Editing a nanobody against a Rieske domain

The target is a Rieske domain-containing protein from Sphingomonadaceae, and the sequence here may be just one domain of it. The site spans two strands, a short helical stretch and the neighboring loops. The binder is a 120-residue nanobody.

Target sequence: MKNEDRIEVAKLAELAAGESRAFCVRRQPILVCNSGGKIYAVANECSHAFQALEAGRIGAGWIACPAHGTRFDLATGEPLNPPAVENIATFPVEIENGRIFVDVSSIA

Starting binder: EVQLVESGGGLVQPGGSLRLSCAASGFTRIIEDMAWFRQAPGKEREFVAESDRDGNTFYGASVVGRFTMSRDDSKNTVYLQMNSLRAEDTAVYYCAAITRLSPRAIDVYWGQGTLVTVSS

Predicted complex (target, then binder):
Amino acid sequence: MKNEDRIEVAKLAELAAGESRAFCVRRQPILVCNSGGKIYAVANECSHAFQALEAGRIGAGWIACPAHGTRFDLATGEPLNPPAVENIATFPVEIENGRIFVDVSSIA
Amino acid sequence: EVQLVESGGGLVQPGGSLRLSCAASGFTRIIEDMAWFRQAPGKEREFVAESDRDGNTFYGASVVGRFTMSRDDSKNTVYLQMNSLRAEDTAVYYCAAITRLSPRAIDVYWGQGTLVTVSS
Repeated sequence: MKNEDRIEVAKLAELAAGESRAFCVRRQPILVCNSGGKIYAVANECSHAFQALEAGRIGAGWIACPAHGTRFDLATGEPLNPPAVENIATFPVEIENGRIFVDVSSIA
Repeated sequence: EVQLVESGGGLVQPGGSLRLSCAASGFTRIIEDMAWFRQAPGKEREFVAESDRDGNTFYGASVVGRFTMSRDDSKNTVYLQMNSLRAEDTAVYYCAAITRLSPRAIDVYWGQGTLVTVSS
């Protein structure tokens, strides 16, 4: 992960299971999620309706879009049910010294 | 089943020392980092110390120079040696294990905590 593409987004102690934190990096909305102790980073936008995902329920490995209920797999970005049919972006994550970093190299 | 068990907490006078232990068991993945956090009454949980896979250690500013983290790989256990203890070090101390599921997913495990009370 290049230093300039490595963005601190949260402290691990501040992101409890079932919680998420929203950020905007390089004009990309990003959501960092804690699903049962597992840390993921995804685009904070449903691929169907462009609704922010941050209000959605987090379950075991998924987040539900609050607009129409599509669940997205947090590891792959894949929609698990209709109406969304396209993946949302996912981003590499790293934890260092109790801080959560996201690799935003994929964002121009 | 994955377990992290902290031990070694107790009551100690200011200026005293304690050694905390955290024994890890049941992990099927390599633990990338072991860390200590603490939570004082009415405060947010804060980072205390971390040891990575290469043995590098890192400390929070409030404890640097007083606390030393070490590990015993033969016992899959990490230790926190706490010297020159102060009343403000009173907290529940939590062990955490950080494992990697994939480049895009990290799994964090927490212990139950061990209470350290620094009081006259």

Every structure and binding outcome here is a computational prediction, with no experimental measurement behind it. Residues are numbered sequentially along each chain, not by an antibody scheme.

At the start, the binder's CDR3 runs along the target's Gly37 to Tyr40 and Thr90 to Ile95. CDR2 meets the target's Asn97, and framework side chains cover its Leu12 and Ala13. Each trial edits the best binder so far, called the parent, and is compared with it.

Trial 1 is I106T. In CDR3, Ile106 packs against the target's Val93, Glu94 and Ile95 and makes a backbone-to-backbone hydrogen bond with its Ile39. A quick check on the prediction: gain, loss or wash?

Result: a large predicted loss, with no reliable placement on the target. Threonine probably suffers for bringing a hydroxyl into a mostly greasy patch.

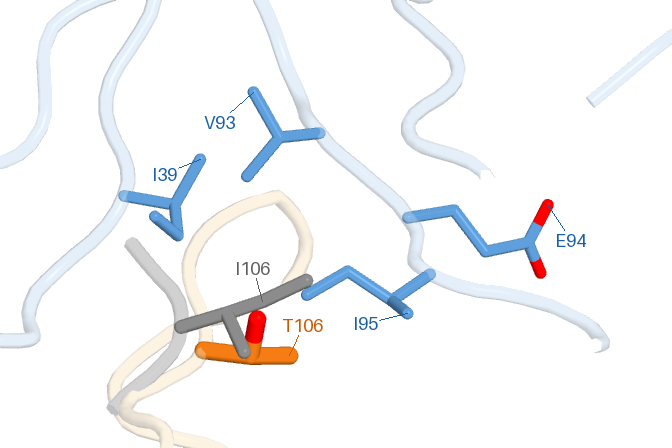
I106T laid onto the parent's pose near target Ile39, Val93, Glu94 and Ile95, with the old side chain gray, the new one orange and target residues blue. These views use one predicted model apiece and draw its polar contacts as dashes; only those that persist from model to model count as bonds in the text.

Trial 2 is R104Y. Arg104, also in CDR3, hydrogen bonds to the target's Thr90 and lies along its Thr90, Phe91 and Pro92. Which way does predicted affinity move?

Result: sharply downward, and the bound arrangement becomes uncertain. This parent may depend on arginine's reach or hydrogen bond, though the contacts cannot settle that.

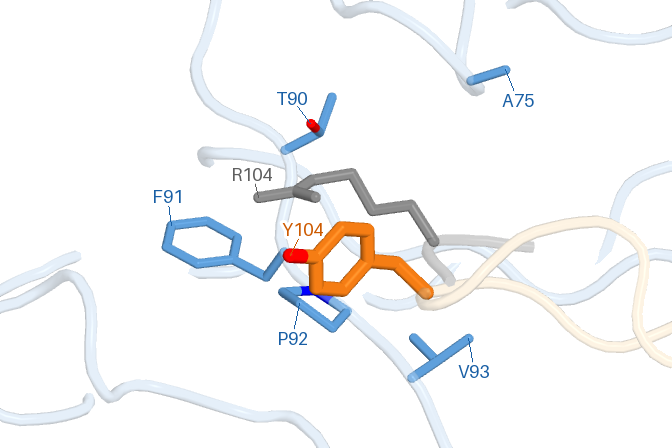
R104Y on the parent's pose, with target Thr90, Phe91 and Pro92.

Trial 3, I106S, returns to the isoleucine resting on the target's Val93, Glu94 and Ile95. Is modelled binding tighter or looser?

Result: much looser, with no dependable model of the complex. Serine is small and polar, so it likely leaves the hydrophobic patch poorly covered.

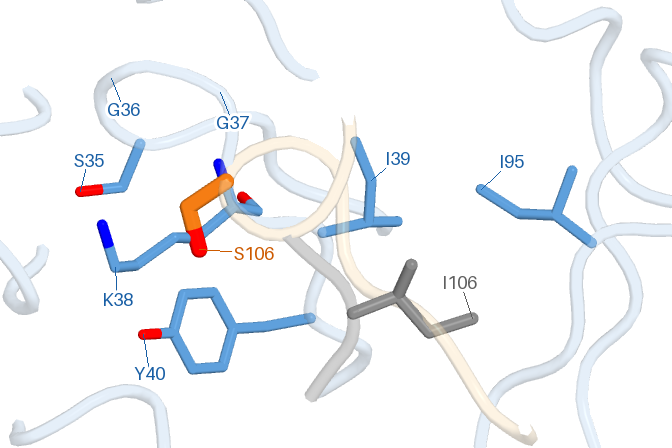
I106S on the parent's pose, with target Ile39, Tyr40 and Ile95.

Trial 4 moves to CDR2, where Glu50 hydrogen bonds to the backbone of the target's Asn97. Suppose E50L were introduced. What would happen to binding?

Result: it is predicted to weaken greatly, and no clear docking emerges. Leucine's side chain cannot accept a hydrogen bond, which may cost the binder an anchor.

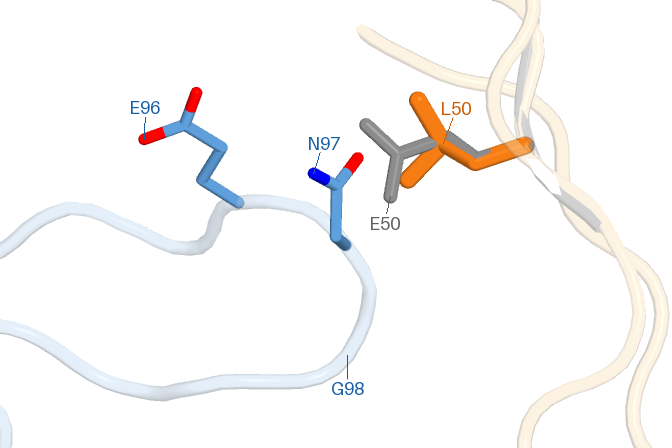
E50L on the parent's pose, beside target Glu96, Asn97 and Gly98.

Trial 5 combines A105E and I106V. In CDR3, Ala105 touches the target's Tyr40, while Ile106 sits on its Val93, Glu94 and Ile95. Is this variant predicted to outperform the parent?

Result: no, it falls far short in the prediction and lacks a trustworthy pose. A long, charged glutamate may fit badly against Tyr40, but this trial alone cannot separate the two edits.

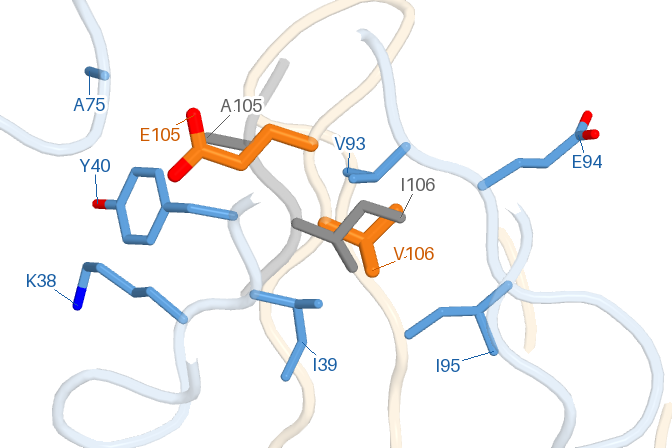
A105E and I106V on the parent's pose, with target Tyr40, Val93, Glu94 and Ile95.

Trial 6 is D107F. Asp107 in CDR3 rests against the target's Lys38 and forms a salt bridge with it. In the model, does the edit improve binding or is it a liability?

Result: it is a serious predicted liability, leaving the binder's position unresolved. The charge pair is no longer possible, but the likelier trouble may be fitting a rigid ring so close to the target's strand.

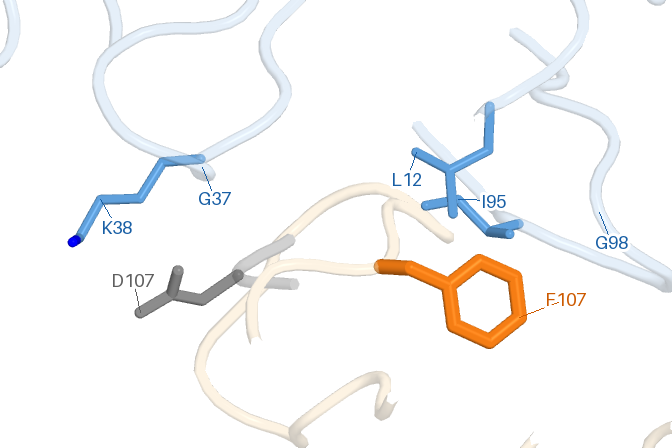
D107F on the parent's pose, near target Gly37 and Lys38.

Trial 7, A105T, replaces the methyl group that meets the target's Tyr40 with a branched, polar side chain. Is that a computed gain, loss or wash?

Result: a heavy computed loss, without a convincing complex. There may be little spare room beside the tyrosine ring.

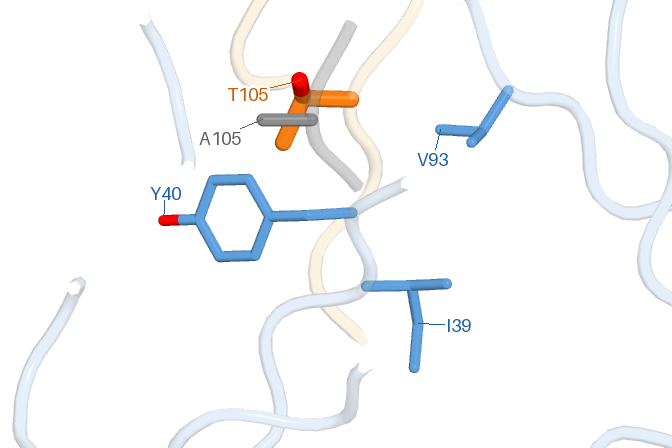
A105T on the parent's pose, with target Ile39, Tyr40 and Val93.

Trial 8 is V108L. Val108 in CDR3 packs against the target's Leu12, and its backbone hydrogen bonds to that of the target's Gly37. Where does predicted affinity go?

Result: far downward, with the pose in doubt. Leucine is still hydrophobic, so shape is the likely issue. Valine is shorter, and its branching near the backbone favors an extended chain.

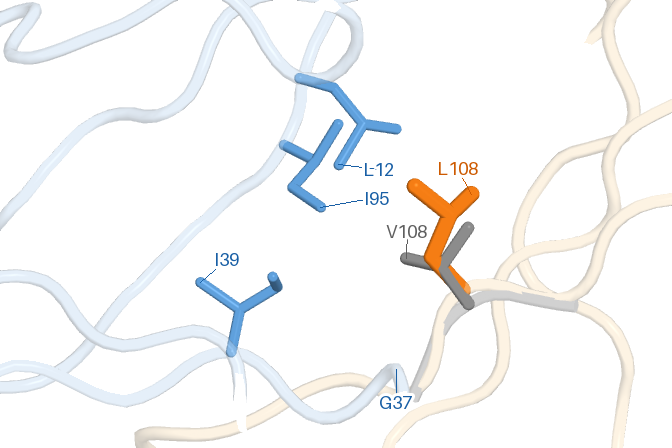
V108L on the parent's pose, near target Leu12 and Gly37.

Trial 9, A105Q, puts a long, neutral amide in place of the alanine touching the target's Tyr40. Should we expect tighter or looser binding?

Result: far looser in the prediction, and the binder finds no well-defined seat. Glutamine has no charge, which points to size or polarity as the problem here.

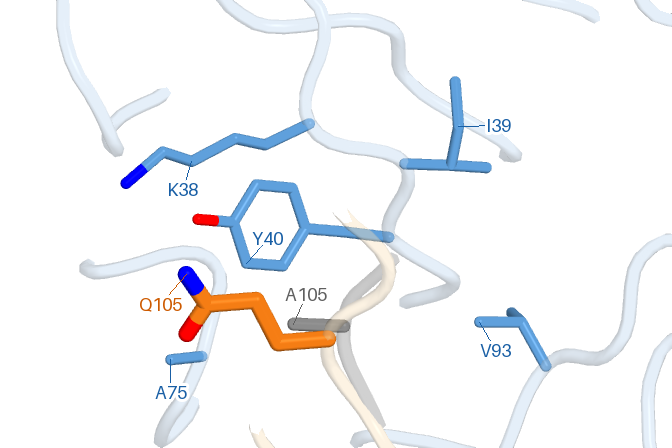
A105Q with target Lys38, Ile39 and Tyr40.

Trial 10 revisits Val108, which lies against the target's Leu12 and pairs with the backbone of its Gly37. What would V108E do to binding?

Result: it is expected to weaken badly, with no credible bound structure. Glutamate lacks valine's compact shape, and probably also pays for placing a charge against a leucine.

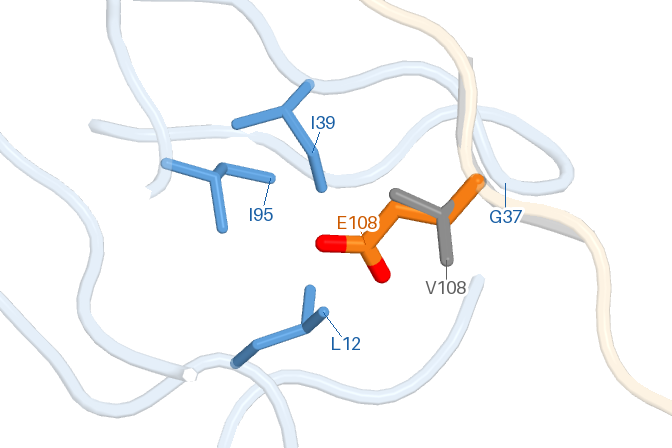
V108E on the parent's pose, with target Leu12, Gly37 and Ile39.

Trial 11 is E50H, at the glutamate that hydrogen bonds to the backbone of the target's Asn97. Does this variant beat the parent in the model?

Result: no, its predicted binding is far poorer and its placement unreliable. Histidine can form hydrogen bonds, but its ring probably cannot reproduce the carboxylate's reach and geometry.

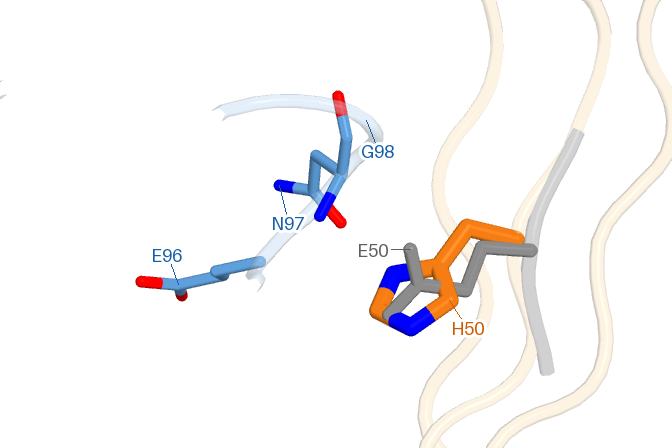
E50H on the parent's pose, next to target Glu96, Asn97 and Gly98.

Trial 12 is I106V alone, trimming one carbon from the side chain that covers the target's Val93, Glu94 and Ile95. Is it a predicted improvement or a liability?

Result: it improves predicted binding, and this variant becomes the parent. Val106 keeps the backbone bond to the target's Ile39 and the packing on Val93 and Ile95, but lets go of Glu94. The binder's Arg104 also shifts its hydrogen bond to the backbone of the target's Thr90. Valine seems to fit more neatly while staying nonpolar, unlike threonine or serine. This also implicates A105E in the trial 5 loss.

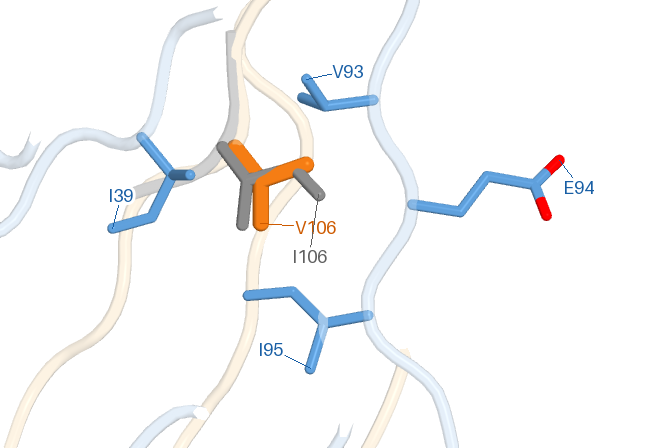
I106V with target Ile39, Val93, Glu94 and Ile95.

Trial 13 is F58S. In CDR2, the ring of Phe58 leans on the target's Asn97. Gain, loss or wash in the prediction?

Result: a predicted gain, so F58S joins I106V in the parent. Ser58 hydrogen bonds to Asn97. The target's polar asparagine is plausibly better served by a small hydrogen-bonding partner than by a hydrophobic ring.

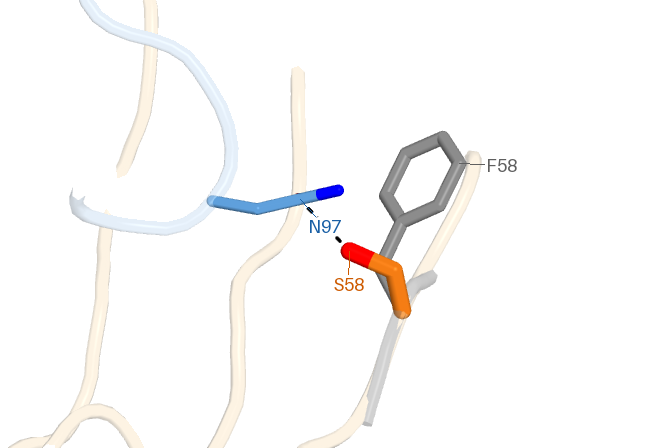
F58S beside target Asn97.

Trial 14 tries R104Y on this newer parent, where Arg104 lies along the target's Thr90, Phe91 and Pro92 and bonds to the Thr90 backbone. Which direction does computed affinity take?

Result: it stays about level in the model, and the parent keeps its arginine. Tyr104 loses the hydrogen bond but covers the same residues, so broad packing may be enough. The contacts do not explain the contrast with trial 2, though I106V and F58S may have made the binder more tolerant.

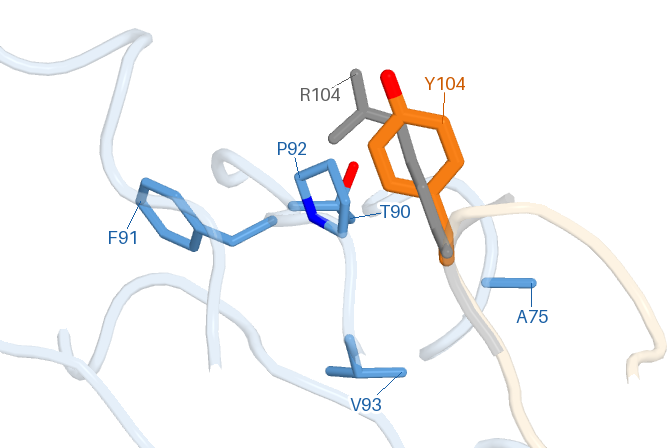
R104Y with target Thr90, Phe91 and Pro92.

Trial 15, D107W, replaces the aspartate that forms a salt bridge with the target's Lys38. Is predicted binding tighter or looser?

Result: very much looser, and the model cannot place the binder with assurance. Like phenylalanine, tryptophan may be too broad and stiff for this spot.

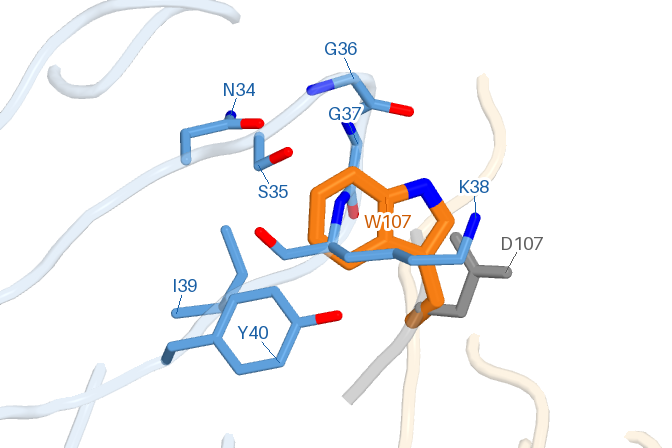
D107W on the parent's pose, near target Gly36, Gly37 and Lys38.

Trial 16 turns to Ile98, near the start of CDR3, which packs against the target's Ile95. Suppose it is edited to proline, I98P. How would binding respond?

Result: it would likely weaken a great deal, with no settled pose in the model. Proline offers less hydrophobic reach and constrains the backbone, which could distort the loop that follows.

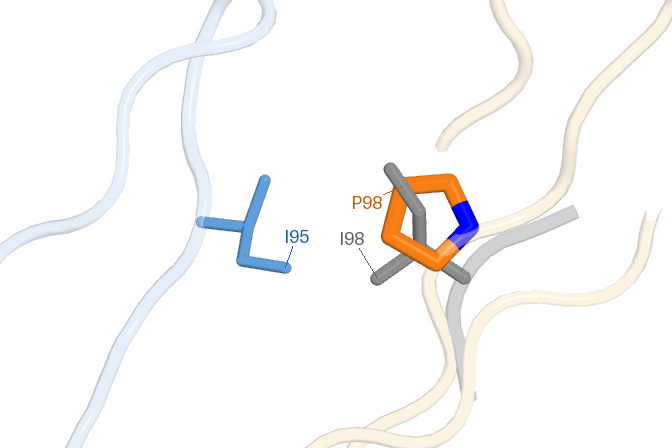
I98P beside target Ile95.

Trial 17 is R104Q, again at the arginine that spans the target's Thr90 to Pro92 and bonds to the Thr90 backbone. Is the variant expected to outperform the parent?

Result: no, it underperforms in the prediction. Gln104 touches only Thr90, giving up Phe91, Pro92 and the hydrogen bond. Tyrosine also lacked that bond yet held level on this parent, so the lost coverage is the likelier cause.

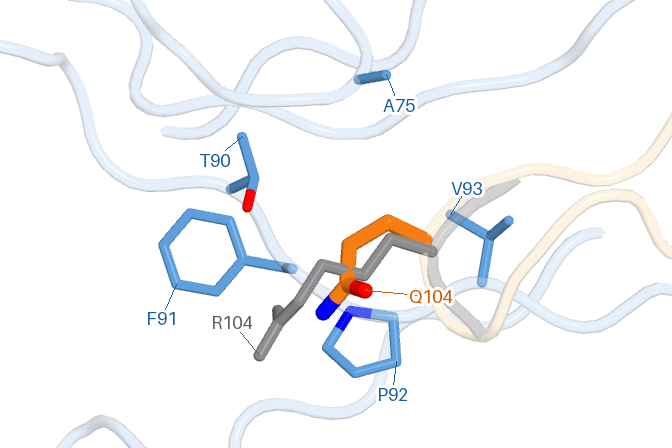
R104Q with target Thr90, Phe91 and Pro92.

Trial 18 pairs D33M with D107M. Asp33 in CDR1 only grazes the target's Ile95, while Asp107 makes the salt bridge with its Lys38. Do the edits help modelled binding or hurt it?

Result: they improve modelled binding, and both are carried forward. Met33 still just brushes Ile95, and Met107 packs against the target's Gly37 and Lys38. The binder's Phe47, Glu50 and Val106 also gain packing on the target's Gly98, Asn97 and Ile39, respectively. Flexible methionine may settle where aromatic rings could not. The salt bridge appears dispensable in this pair, but neither edit was tried alone, so neither can take the credit.

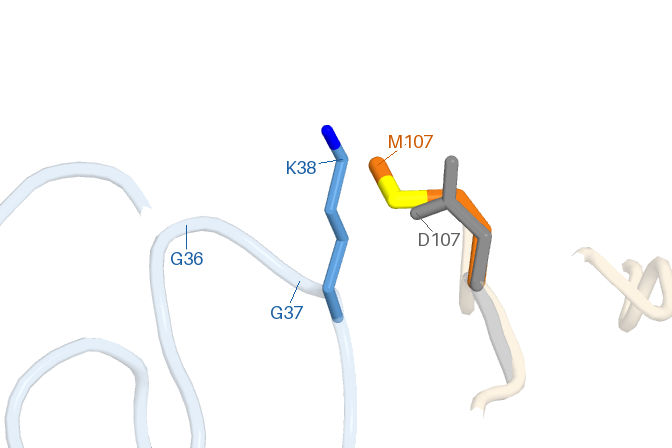
D107M with target Gly36, Gly37 and Lys38.

Trial 19 is R100L. In CDR3, Arg100 hydrogen bonds to the backbone of the target's Val93. Does the prediction show a gain, a loss or a wash?

Result: a predicted loss, so Arg100 stays. Leu100 makes no lasting contact with the target, presumably because it is shorter and has no side-chain donor to offer the backbone.

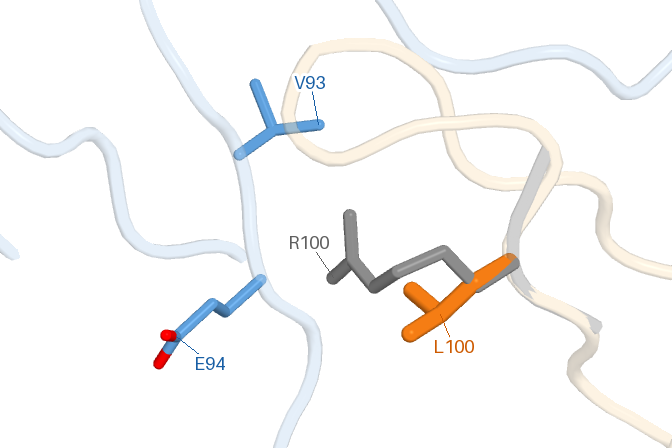
R100L near target Val93 and Glu94.

The best design overall is the one from trial 18, carrying D33M, F58S, I106V and D107M. It is predicted to bind far better than the starting nanobody, and its interface is modelled with confidence.

Final binder: EVQLVESGGGLVQPGGSLRLSCAASGFTRIIEMMAWFRQAPGKEREFVAESDRDGNTSYGASVVGRFTMSRDDSKNTVYLQMNSLRAEDTAVYYCAAITRLSPRAVMVYWGQGTLVTVSS

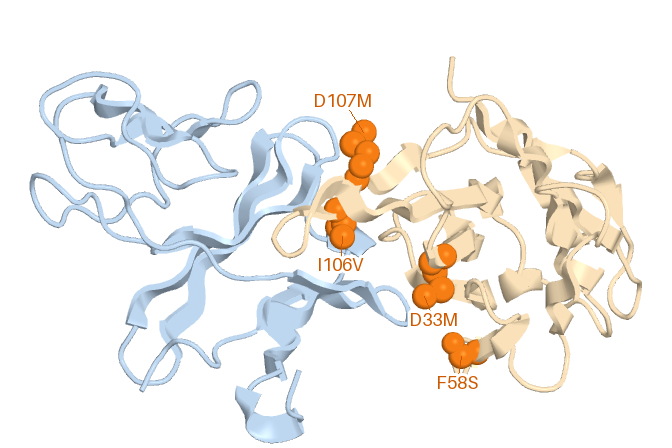
The whole final complex, with the target pale blue, the binder pale orange and side chains that differ from the start as orange spheres.

What does this target want? The predictions favor a closely fitted CDR3, with the backbones of binder Pro103, Val106 and Val108 hydrogen bonded to target Val93, Ile39 and Gly37. Along that stretch, they favor compact, nonpolar side chains: Ala105 against the target's Tyr40, Val106 over its Ile39, Val93 and Ile95, and Val108 against its Leu12. Binder position 104 does best with a side chain large enough to cover the target's Thr90 to Pro92, either arginine or, in the later parent, tyrosine. Flexible Met107 is favored in company with Met33, and Ile98 supplies more hydrophobic contact with the target's Ile95.

Where the target offers polar groups, the predictions favor hydrogen-bonding partners: binder Glu50 and Ser58 at its Asn97, and Arg100 at its Val93 backbone. The framework's Phe37, Arg45, Phe47 and Trp110 add packing around the target's Leu12, Ala13, Asn97 and Gly98, though none was varied. Binder Glu44 sits near the like-charged target Glu14, a possible repulsion that is also untested.

In the binder, the predictions argue against larger or polar residues at 105, hydroxyls at 106, aromatic rings at 107, longer side chains at 108, proline at 98, glutamine at 104, and replacements that give up the hydrogen bonds at 50 and 100.